Nanobody variants against a nuclear transport factor 2 family protein

The target, a nuclear transport factor 2 family protein from Alphaproteobacteria: MSRARQSDVLIRNEAFYNAFTTRDLDAMETLWAGEMHVSCIHPGATPIFGRDAVMESWARLLSGPVKSSLQCLEPKVHFLSEDLALVICYELLGGETLAATNIFALEAADWVLVHHQAGPLASDMEAHADVPTPRLLQ

The starting nanobody (VHH): QWQLVESGGGLVQAGGSLRLSCTASGFTIRKKWMGWYRQTAGNEREWVAFIFGDGLTEYADSVKGRFTISRDNAKNTVYLQMNSLKPEDTAVYYCAAVDFWRGDTSWGQGTPVTVSS

In silico complex, binder last:
Amino acid sequence: MSRARQSDVLIRNEAFYNAFTTRDLDAMETLWAGEMHVSCIHPGATPIFGRDAVMESWARLLSGPVKSSLQCLEPKVHFLSEDLALVICYELLGGETLAATNIFALEAADWVLVHHQAGPLASDMEAHADVPTPRLLQ
Amino acid sequence: QWQLVESGGGLVQAGGSLRLSCTASGFTIRKKWMGWYRQTAGNEREWVAFIFGDGLTEYADSVKGRFTISRDNAKNTVYLQMNSLKPEDTAVYYCAAVDFWRGDTSWGQGTPVTVSS
């Protein structure tokens, strides 16, 4: 049972990244919950609440001037309940590595997205080797 | 505040070369997604070349092997080296800086290129 449910969630998670990479707005729309509240936080952006606003944000991103794939790496599924799954993964887009959280819920027998959030890794900030120290102060 | 300024356009004969420059002020191009686009009168802007934050490049099929995009972070400048120019390359060339996740694109004013036969 849980192996089949884990596989079902991972299939939906892969479909989300495929919809992004192929710019398939119809597929993206079917992946998100139709009945439950949804939200999305794109990297560096303020939260978006509600299905209409979330779909508009994807429509804008997928129709933009740049075509780049979004690769999902090392997805890990954690079931929070029988009907609620958390997927943590890394994302690769245009040389940027992000950490992502995807939350799936059961809606009528289908695992659907209710939340997506992604943000930069601290390691992408290698300039965390801080502010330059002037030699003259030493 | 933010500006992109293109230069290097002009008149050139078919088979010739030009190097376009795009210098940013008010922001840094380091790790920015930068591109070149072109437009002829009455048509939509056409993508030409793109350089991602990590230095990977992509080109439109019509310019592959002839055009090269590059960047110089120290000069805050992106270049488009255009070789083996053809009359169909005649257009106004625009530099763009893309903030992908915010959905924002900043455009320069354009530099005209005319390729005569």

The site was largely nonpolar. Target Phe20 and Leu61, in helices, and Leu93 and Leu98, in strands, formed a patch with loop residues His42 and Pro43, which the binder's CDR3 covered with Phe100 and Trp101. The binder's CDR1, CDR2 and framework met two target loops, one carrying Pro65, Val66 and Ser68, the other Gly94 and Gly95. Numbering is sequential along each chain and follows no antibody scheme.

All structures and binding changes here were computed by a model, and none was measured. Each round made one edit to the best design so far, called the parent.

Round 1 made Asp54Pro in CDR2, where the aspartate lay against target Gly95. The variant underperformed in silico, and the starting design remained the parent. It could not be placed on the target with confidence. Proline restricts the backbone and lacks an amide hydrogen, so it may have distorted this part of CDR2.

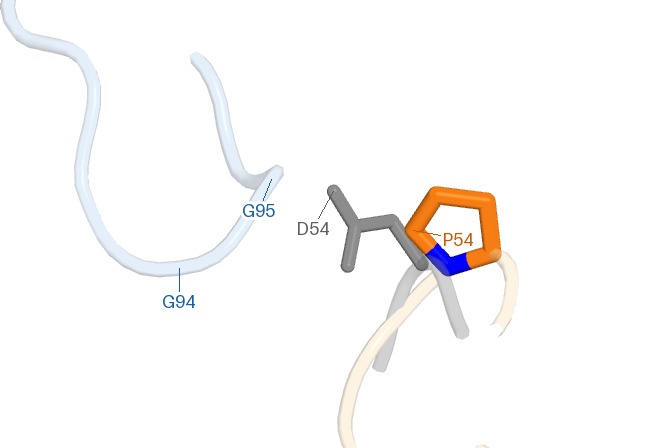
Asp54Pro laid onto the parent's pose near target Gly94 and Gly95, with the old side chain in gray, the new one in orange and target residues in blue. In every panel, a dashed line is a polar contact in that particular model; only those that persist from model to model count as bonds in the text.

Round 2 tried Trp101Phe in CDR3. The tryptophan touched target His42, Pro43, Leu61, Leu93 and Leu98. Predicted binding was reduced, and the edit was dropped. No reliable pose emerged. Phenylalanine is aromatic too, but its single ring probably could not span a patch as broad as the one the indole covered.

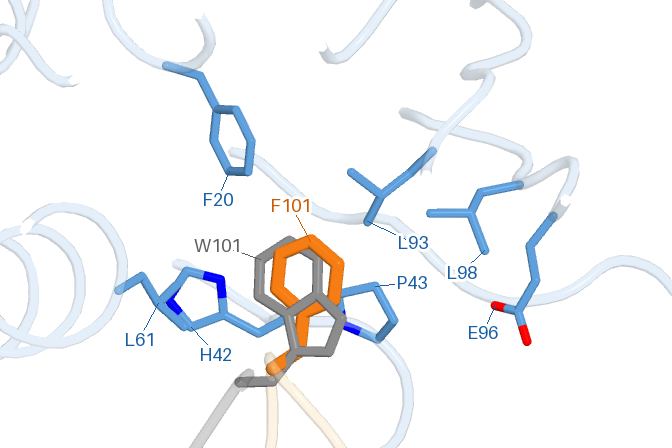
Trp101Phe with target Phe20, His42, Pro43, Leu61, Leu93 and Leu98.

In round 3, Leu56Tyr changed a CDR2 residue that had no consistent contact with the target. The predicted effect was positive, and the variant became the parent. The tyrosine only grazed target Arg135, in the C-terminal tail, while binder Arg102 gained a backbone hydrogen bond to target Arg60. The longer aromatic side chain may have reached surface that leucine could not, although so light a contact explains little by itself.

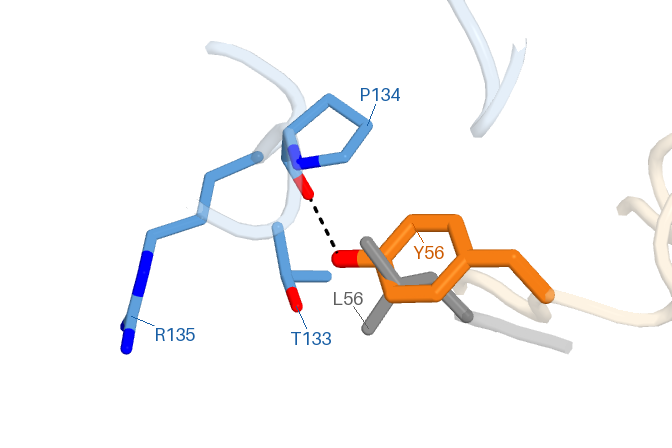
Leu56Tyr with target Thr133, Pro134 and Arg135.

Round 4 made Trp101Val. In this parent, the CDR3 tryptophan lay against target Phe20 as well as His42, Pro43, Leu61, Leu93 and Leu98. The variant was predicted to bind far more weakly and was set aside. Its placement on the target was uncertain. Valine is hydrophobic but short, and together with the phenylalanine result this suggested that the patch needs a large, flat side chain to cover it.

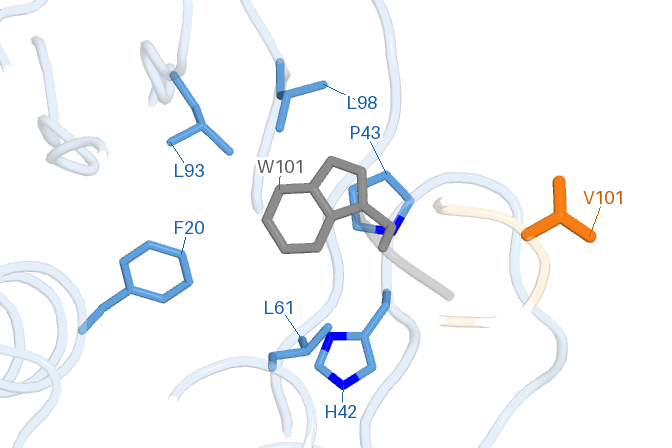
Trp101Val laid onto the parent's pose, with target Phe20, His42, Pro43, Leu61, Leu93 and Leu98.

Round 5 tested Phe50Ser in CDR2, where the ring rested on target Val66. The edit was expected to hurt, so the parent kept Phe50. The model found no dependable arrangement for the complex. A small polar serine would probably leave the nonpolar valine less covered, and might also remove support from neighboring binder rings.

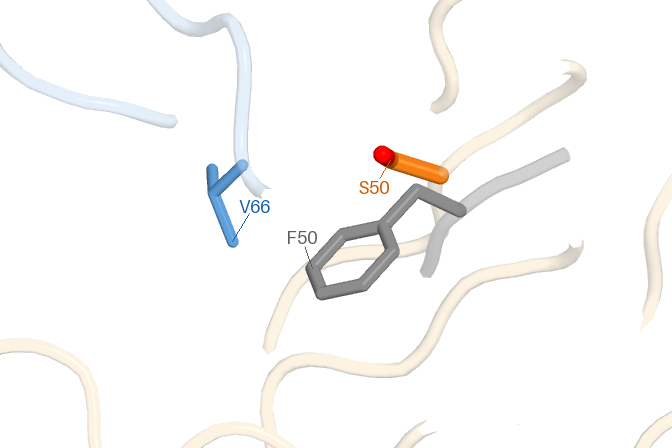
Phe50Ser with target Val66.

Round 6 introduced Gly103Ala in CDR3, at a glycine in faint contact with target Arg60 and Leu61. This variant outperformed the parent in silico and replaced it. The alanine sat more fully against both helix residues, and binder Trp33 gained a hydrogen bond to target Glu96. The added methyl group likely filled a small gap, and it may also have made the loop less flexible.

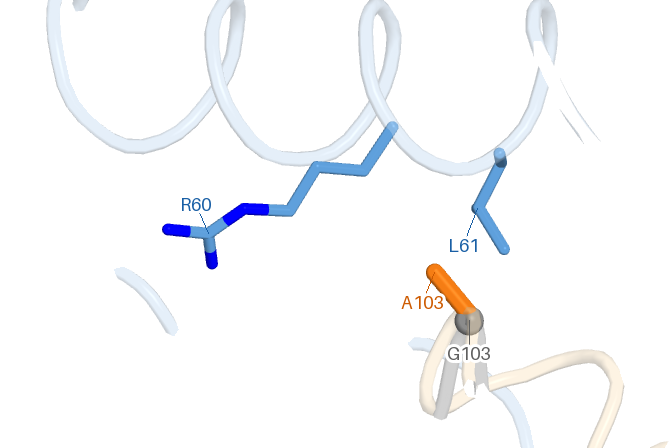
Gly103Ala with target Arg60 and Leu61.

In round 7, Phe52Lys replaced a CDR2 ring that lay on target Gly94. The predicted effect was negative, and Phe52 stayed. The lysine formed a hydrogen bond to the backbone of target Gly94 and a salt bridge with target Glu96. Binder Trp33 gained contact with target Val66 but lost its own bond to Glu96, and binder Glu58 lost a hydrogen bond to target Ser68. The new polar contacts apparently did not repay the loss of the ring and the existing bonds.

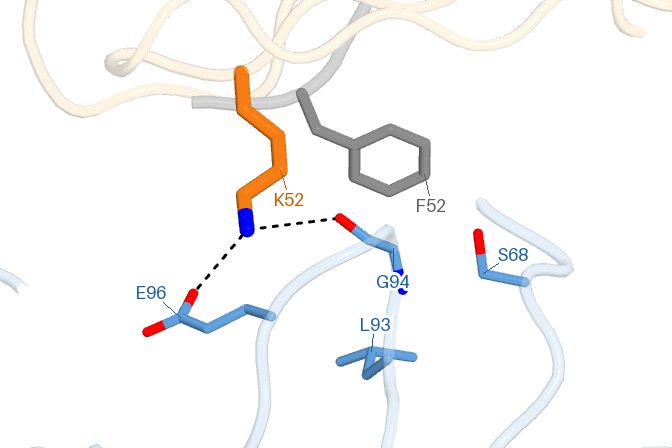
Phe52Lys with target Ser68, Leu93, Gly94 and Glu96.

Round 8 made Tyr56Val in CDR2, where the tyrosine by now rested against target Gly94 and Gly95. The variant underperformed in silico and was not kept. Valine touched target Arg135 instead. Binder Trp33 met target Val66 and Gly94, and binder Trp47 met target Gln138, but the hydrogen bonds to target Glu96 and Ser68 disappeared, as did the contact of binder Phe100 with target Val66. With tyrosine ahead of both leucine and valine, the position seemed to favor its reach or its flat ring.

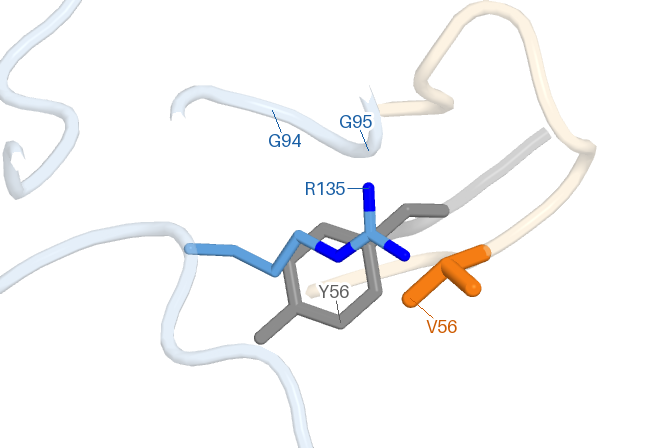
Tyr56Val with target Gly94, Gly95 and Arg135.

Round 9 tried Phe52Leu, at the CDR2 ring covering target Gly94. Predicted binding was greatly reduced, and the parent stood. Leucine only brushed that glycine. Binder Trp33 picked up target Val66 and Ser68 while losing its hydrogen bond to target Glu96. Glycine leaves the backbone exposed, and a flat ring probably lies on such a surface better than a branched side chain does.

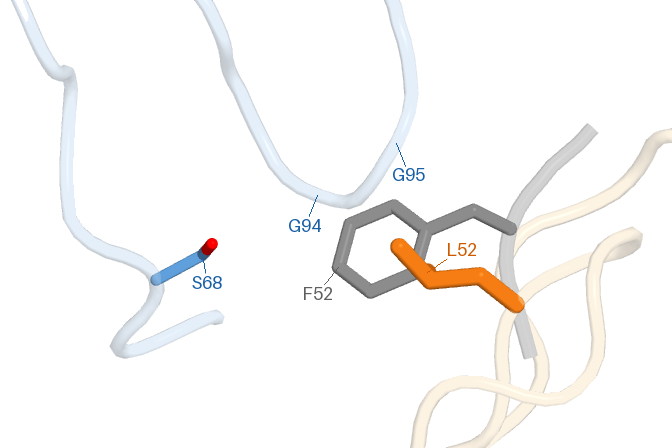
Phe52Leu with target Ser68, Gly94 and Gly95.

In round 10, Glu58Ser removed a CDR2 glutamate that was hydrogen bonded to target Ser68. The variant was predicted to bind more tightly and became the parent. Both the serine and binder Trp47, in the framework, now touched target Leu136. Binder Trp33 gained target Val66 and Gly94, while binder Tyr56 lost target Gly94 and binder Phe100 lost target Val66. A short, neutral side chain may have made room for the leucine in the target's tail, which could be worth more than the lost hydrogen bond.

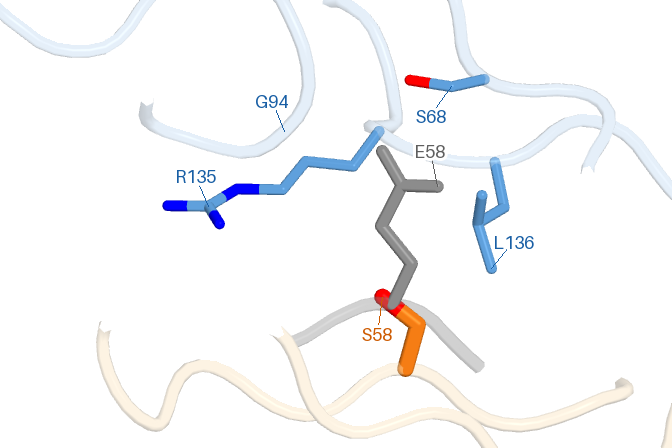
Glu58Ser with target Ser68, Gly94, Arg135 and Leu136.

Round 11 turned to CDR1 with Trp33His. The tryptophan contacted target Val66, Leu93 and Gly94. The predicted effect was strongly negative, and the edit was discarded. The variant had no trustworthy pose. Histidine keeps a ring but is smaller and more polar, so it likely could not bridge the target's valine and leucine.

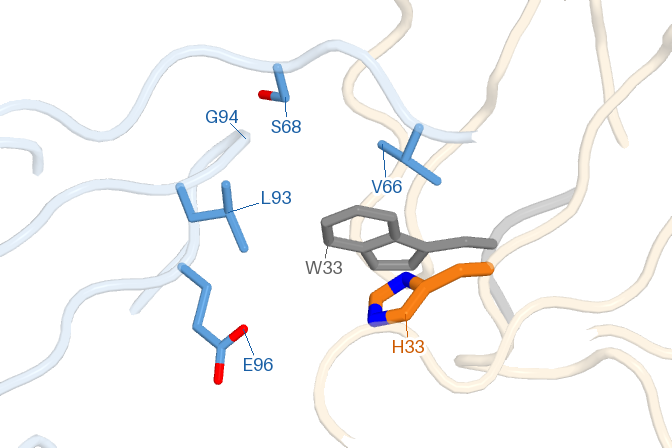
Trp33His with target Val66, Ser68, Leu93, Gly94 and Glu96.

Round 12 made Trp33Asp, replacing the same indole against target Val66, Leu93 and Gly94. The variant underperformed in silico by a wide margin, leaving the parent in place. The binder adopted a different pose, in which the aspartate had no lasting contact with the target. A short, charged side chain is costly to bury against nonpolar residues, which may have disfavored the original arrangement.

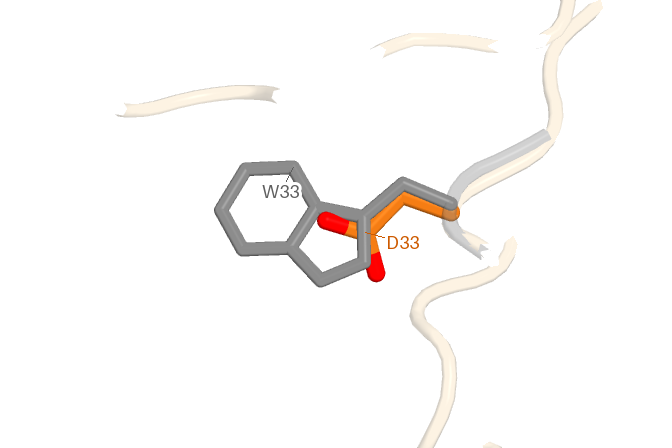
Trp33Asp with the parent laid onto the new pose, where no target residue is close enough to be drawn.

Round 13 tested Arg102Trp in CDR3, where the arginine was linked to target Arg60 by a backbone hydrogen bond. The edit was expected to hurt considerably and was not carried forward. The tryptophan made only glancing contact with target Gly44 and Arg60, without that bond. Binder Ala103 lost target Leu61, although binder Phe100 gained it and binder Phe52 reached target Ser68. The bulky ring probably disturbed the fit of CDR3 along the helix while burying little surface of its own.

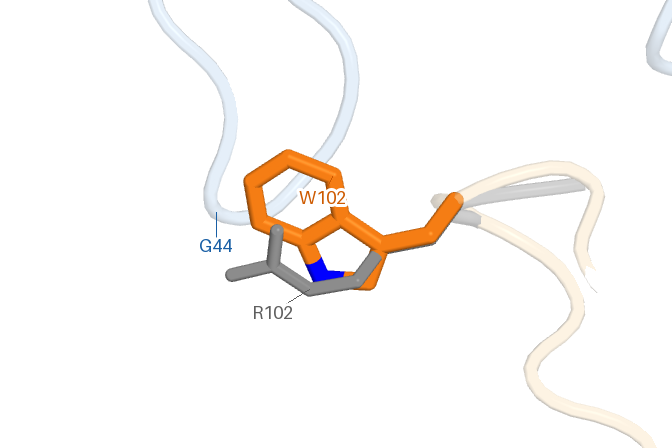
Arg102Trp with target Gly44.

Round 14 applied Phe52Leu to the parent carrying Ser58, in which the phenylalanine touched target Arg135 and Leu136 as well as Gly94. This variant was predicted to bind much more weakly, and Phe52 was retained. No convincing pose was obtained. The agreement with round 9 suggested that leucine was a poor substitute for the ring whether or not this position engaged the target's tail.

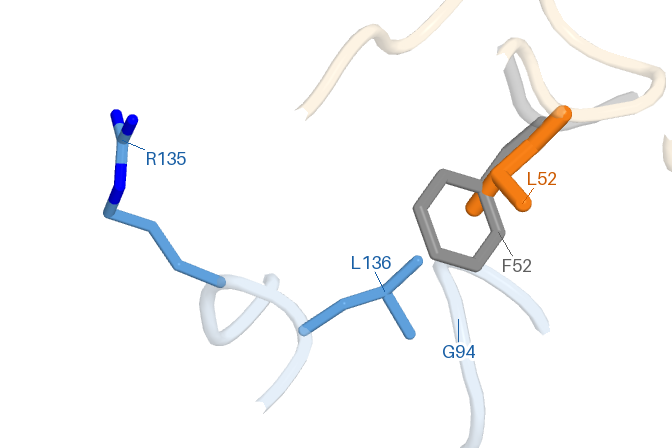
Phe52Leu with target Gly94, Arg135 and Leu136.

In round 15, Trp33Asn put an amide where the CDR1 indole met target Val66, Leu93 and Gly94. Predicted binding was sharply reduced, so the parent was kept. The model could not settle on a placement. Since neutral asparagine also fared poorly, charge alone did not account for the losses here. The likelier common cause was removal of a large nonpolar surface.

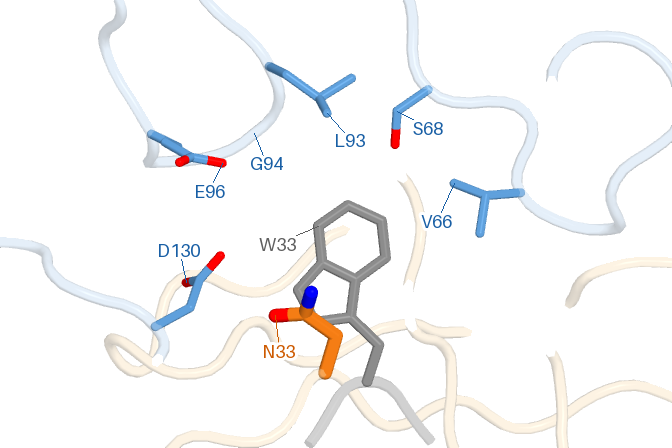
Trp33Asn with target Val66, Ser68, Leu93, Gly94, Glu96 and Asp130.

Round 16 made Phe52Tyr, adding a hydroxyl to the CDR2 ring that lay against target Gly94, Arg135 and Leu136. The predicted effect was large and negative, and the edit was rejected. The pose shifted, and the tyrosine kept only target Gly94. Binder Trp47 lost target Leu136 and Gln138, and binder Phe50 also lost that leucine. The hydroxyl may have lacked room or a bonding partner and so displaced the tail. Along with the lysine and leucine results, this pointed to a close fit for phenylalanine.

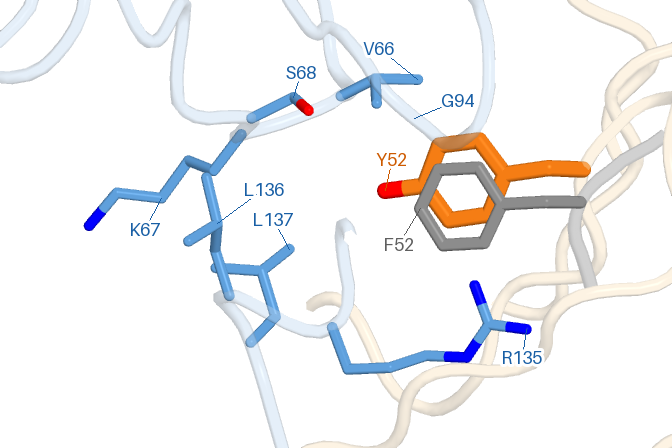
Phe52Tyr with target Val66, Ser68, Gly94, Arg135, Leu136 and Leu137.

The best design was the parent from round 10, carrying Leu56Tyr, Glu58Ser and Gly103Ala. It far outperformed the starting design in silico, and its interface was modelled with confidence.

Its sequence: QWQLVESGGGLVQAGGSLRLSCTASGFTIRKKWMGWYRQTAGNEREWVAFIFGDGYTSYADSVKGRFTISRDNAKNTVYLQMNSLKPEDTAVYYCAAVDFWRADTSWGQGTPVTVSS

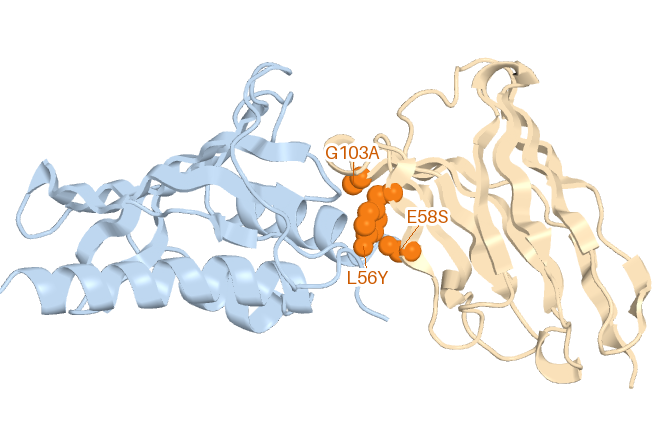
The whole final complex, with the target in pale blue, the binder in pale orange and the side chains changed by Leu56Tyr, Glu58Ser and Gly103Ala as orange spheres.

Against this target, the predictions favored a binder built around aromatic side chains. Binder Trp101 covered target Phe20, Pro43, Leu61, Leu93 and Leu98, and binder Trp33 bridged target Val66, Leu93 and Gly94. Binder Phe50 lay on target Val66 and Leu136, and binder Phe52 on target Gly94, Arg135 and Leu136. Other modelled contacts were never tested by an edit: binder Phe100 with target Phe20 and Leu93, binder Val98 with target Val66, binder Tyr37, Thr105 and Trp107 with target Pro65, and binder Trp47 and Asp61 with target Gln138.

Around that core, the predictions favored small side chains at binder positions 103 and 58, with alanine against the target's helix and serine beside its Leu136. They also favored binder Tyr56 against target Arg135, binder Asp54 in a salt bridge with that arginine, and binder Arg102 with its backbone hydrogen bond to target Arg60. The changes they disfavored in the binder were shrinking its aromatic residues, adding a charge or hydroxyl at position 52, and placing proline at 54 or tryptophan at 102.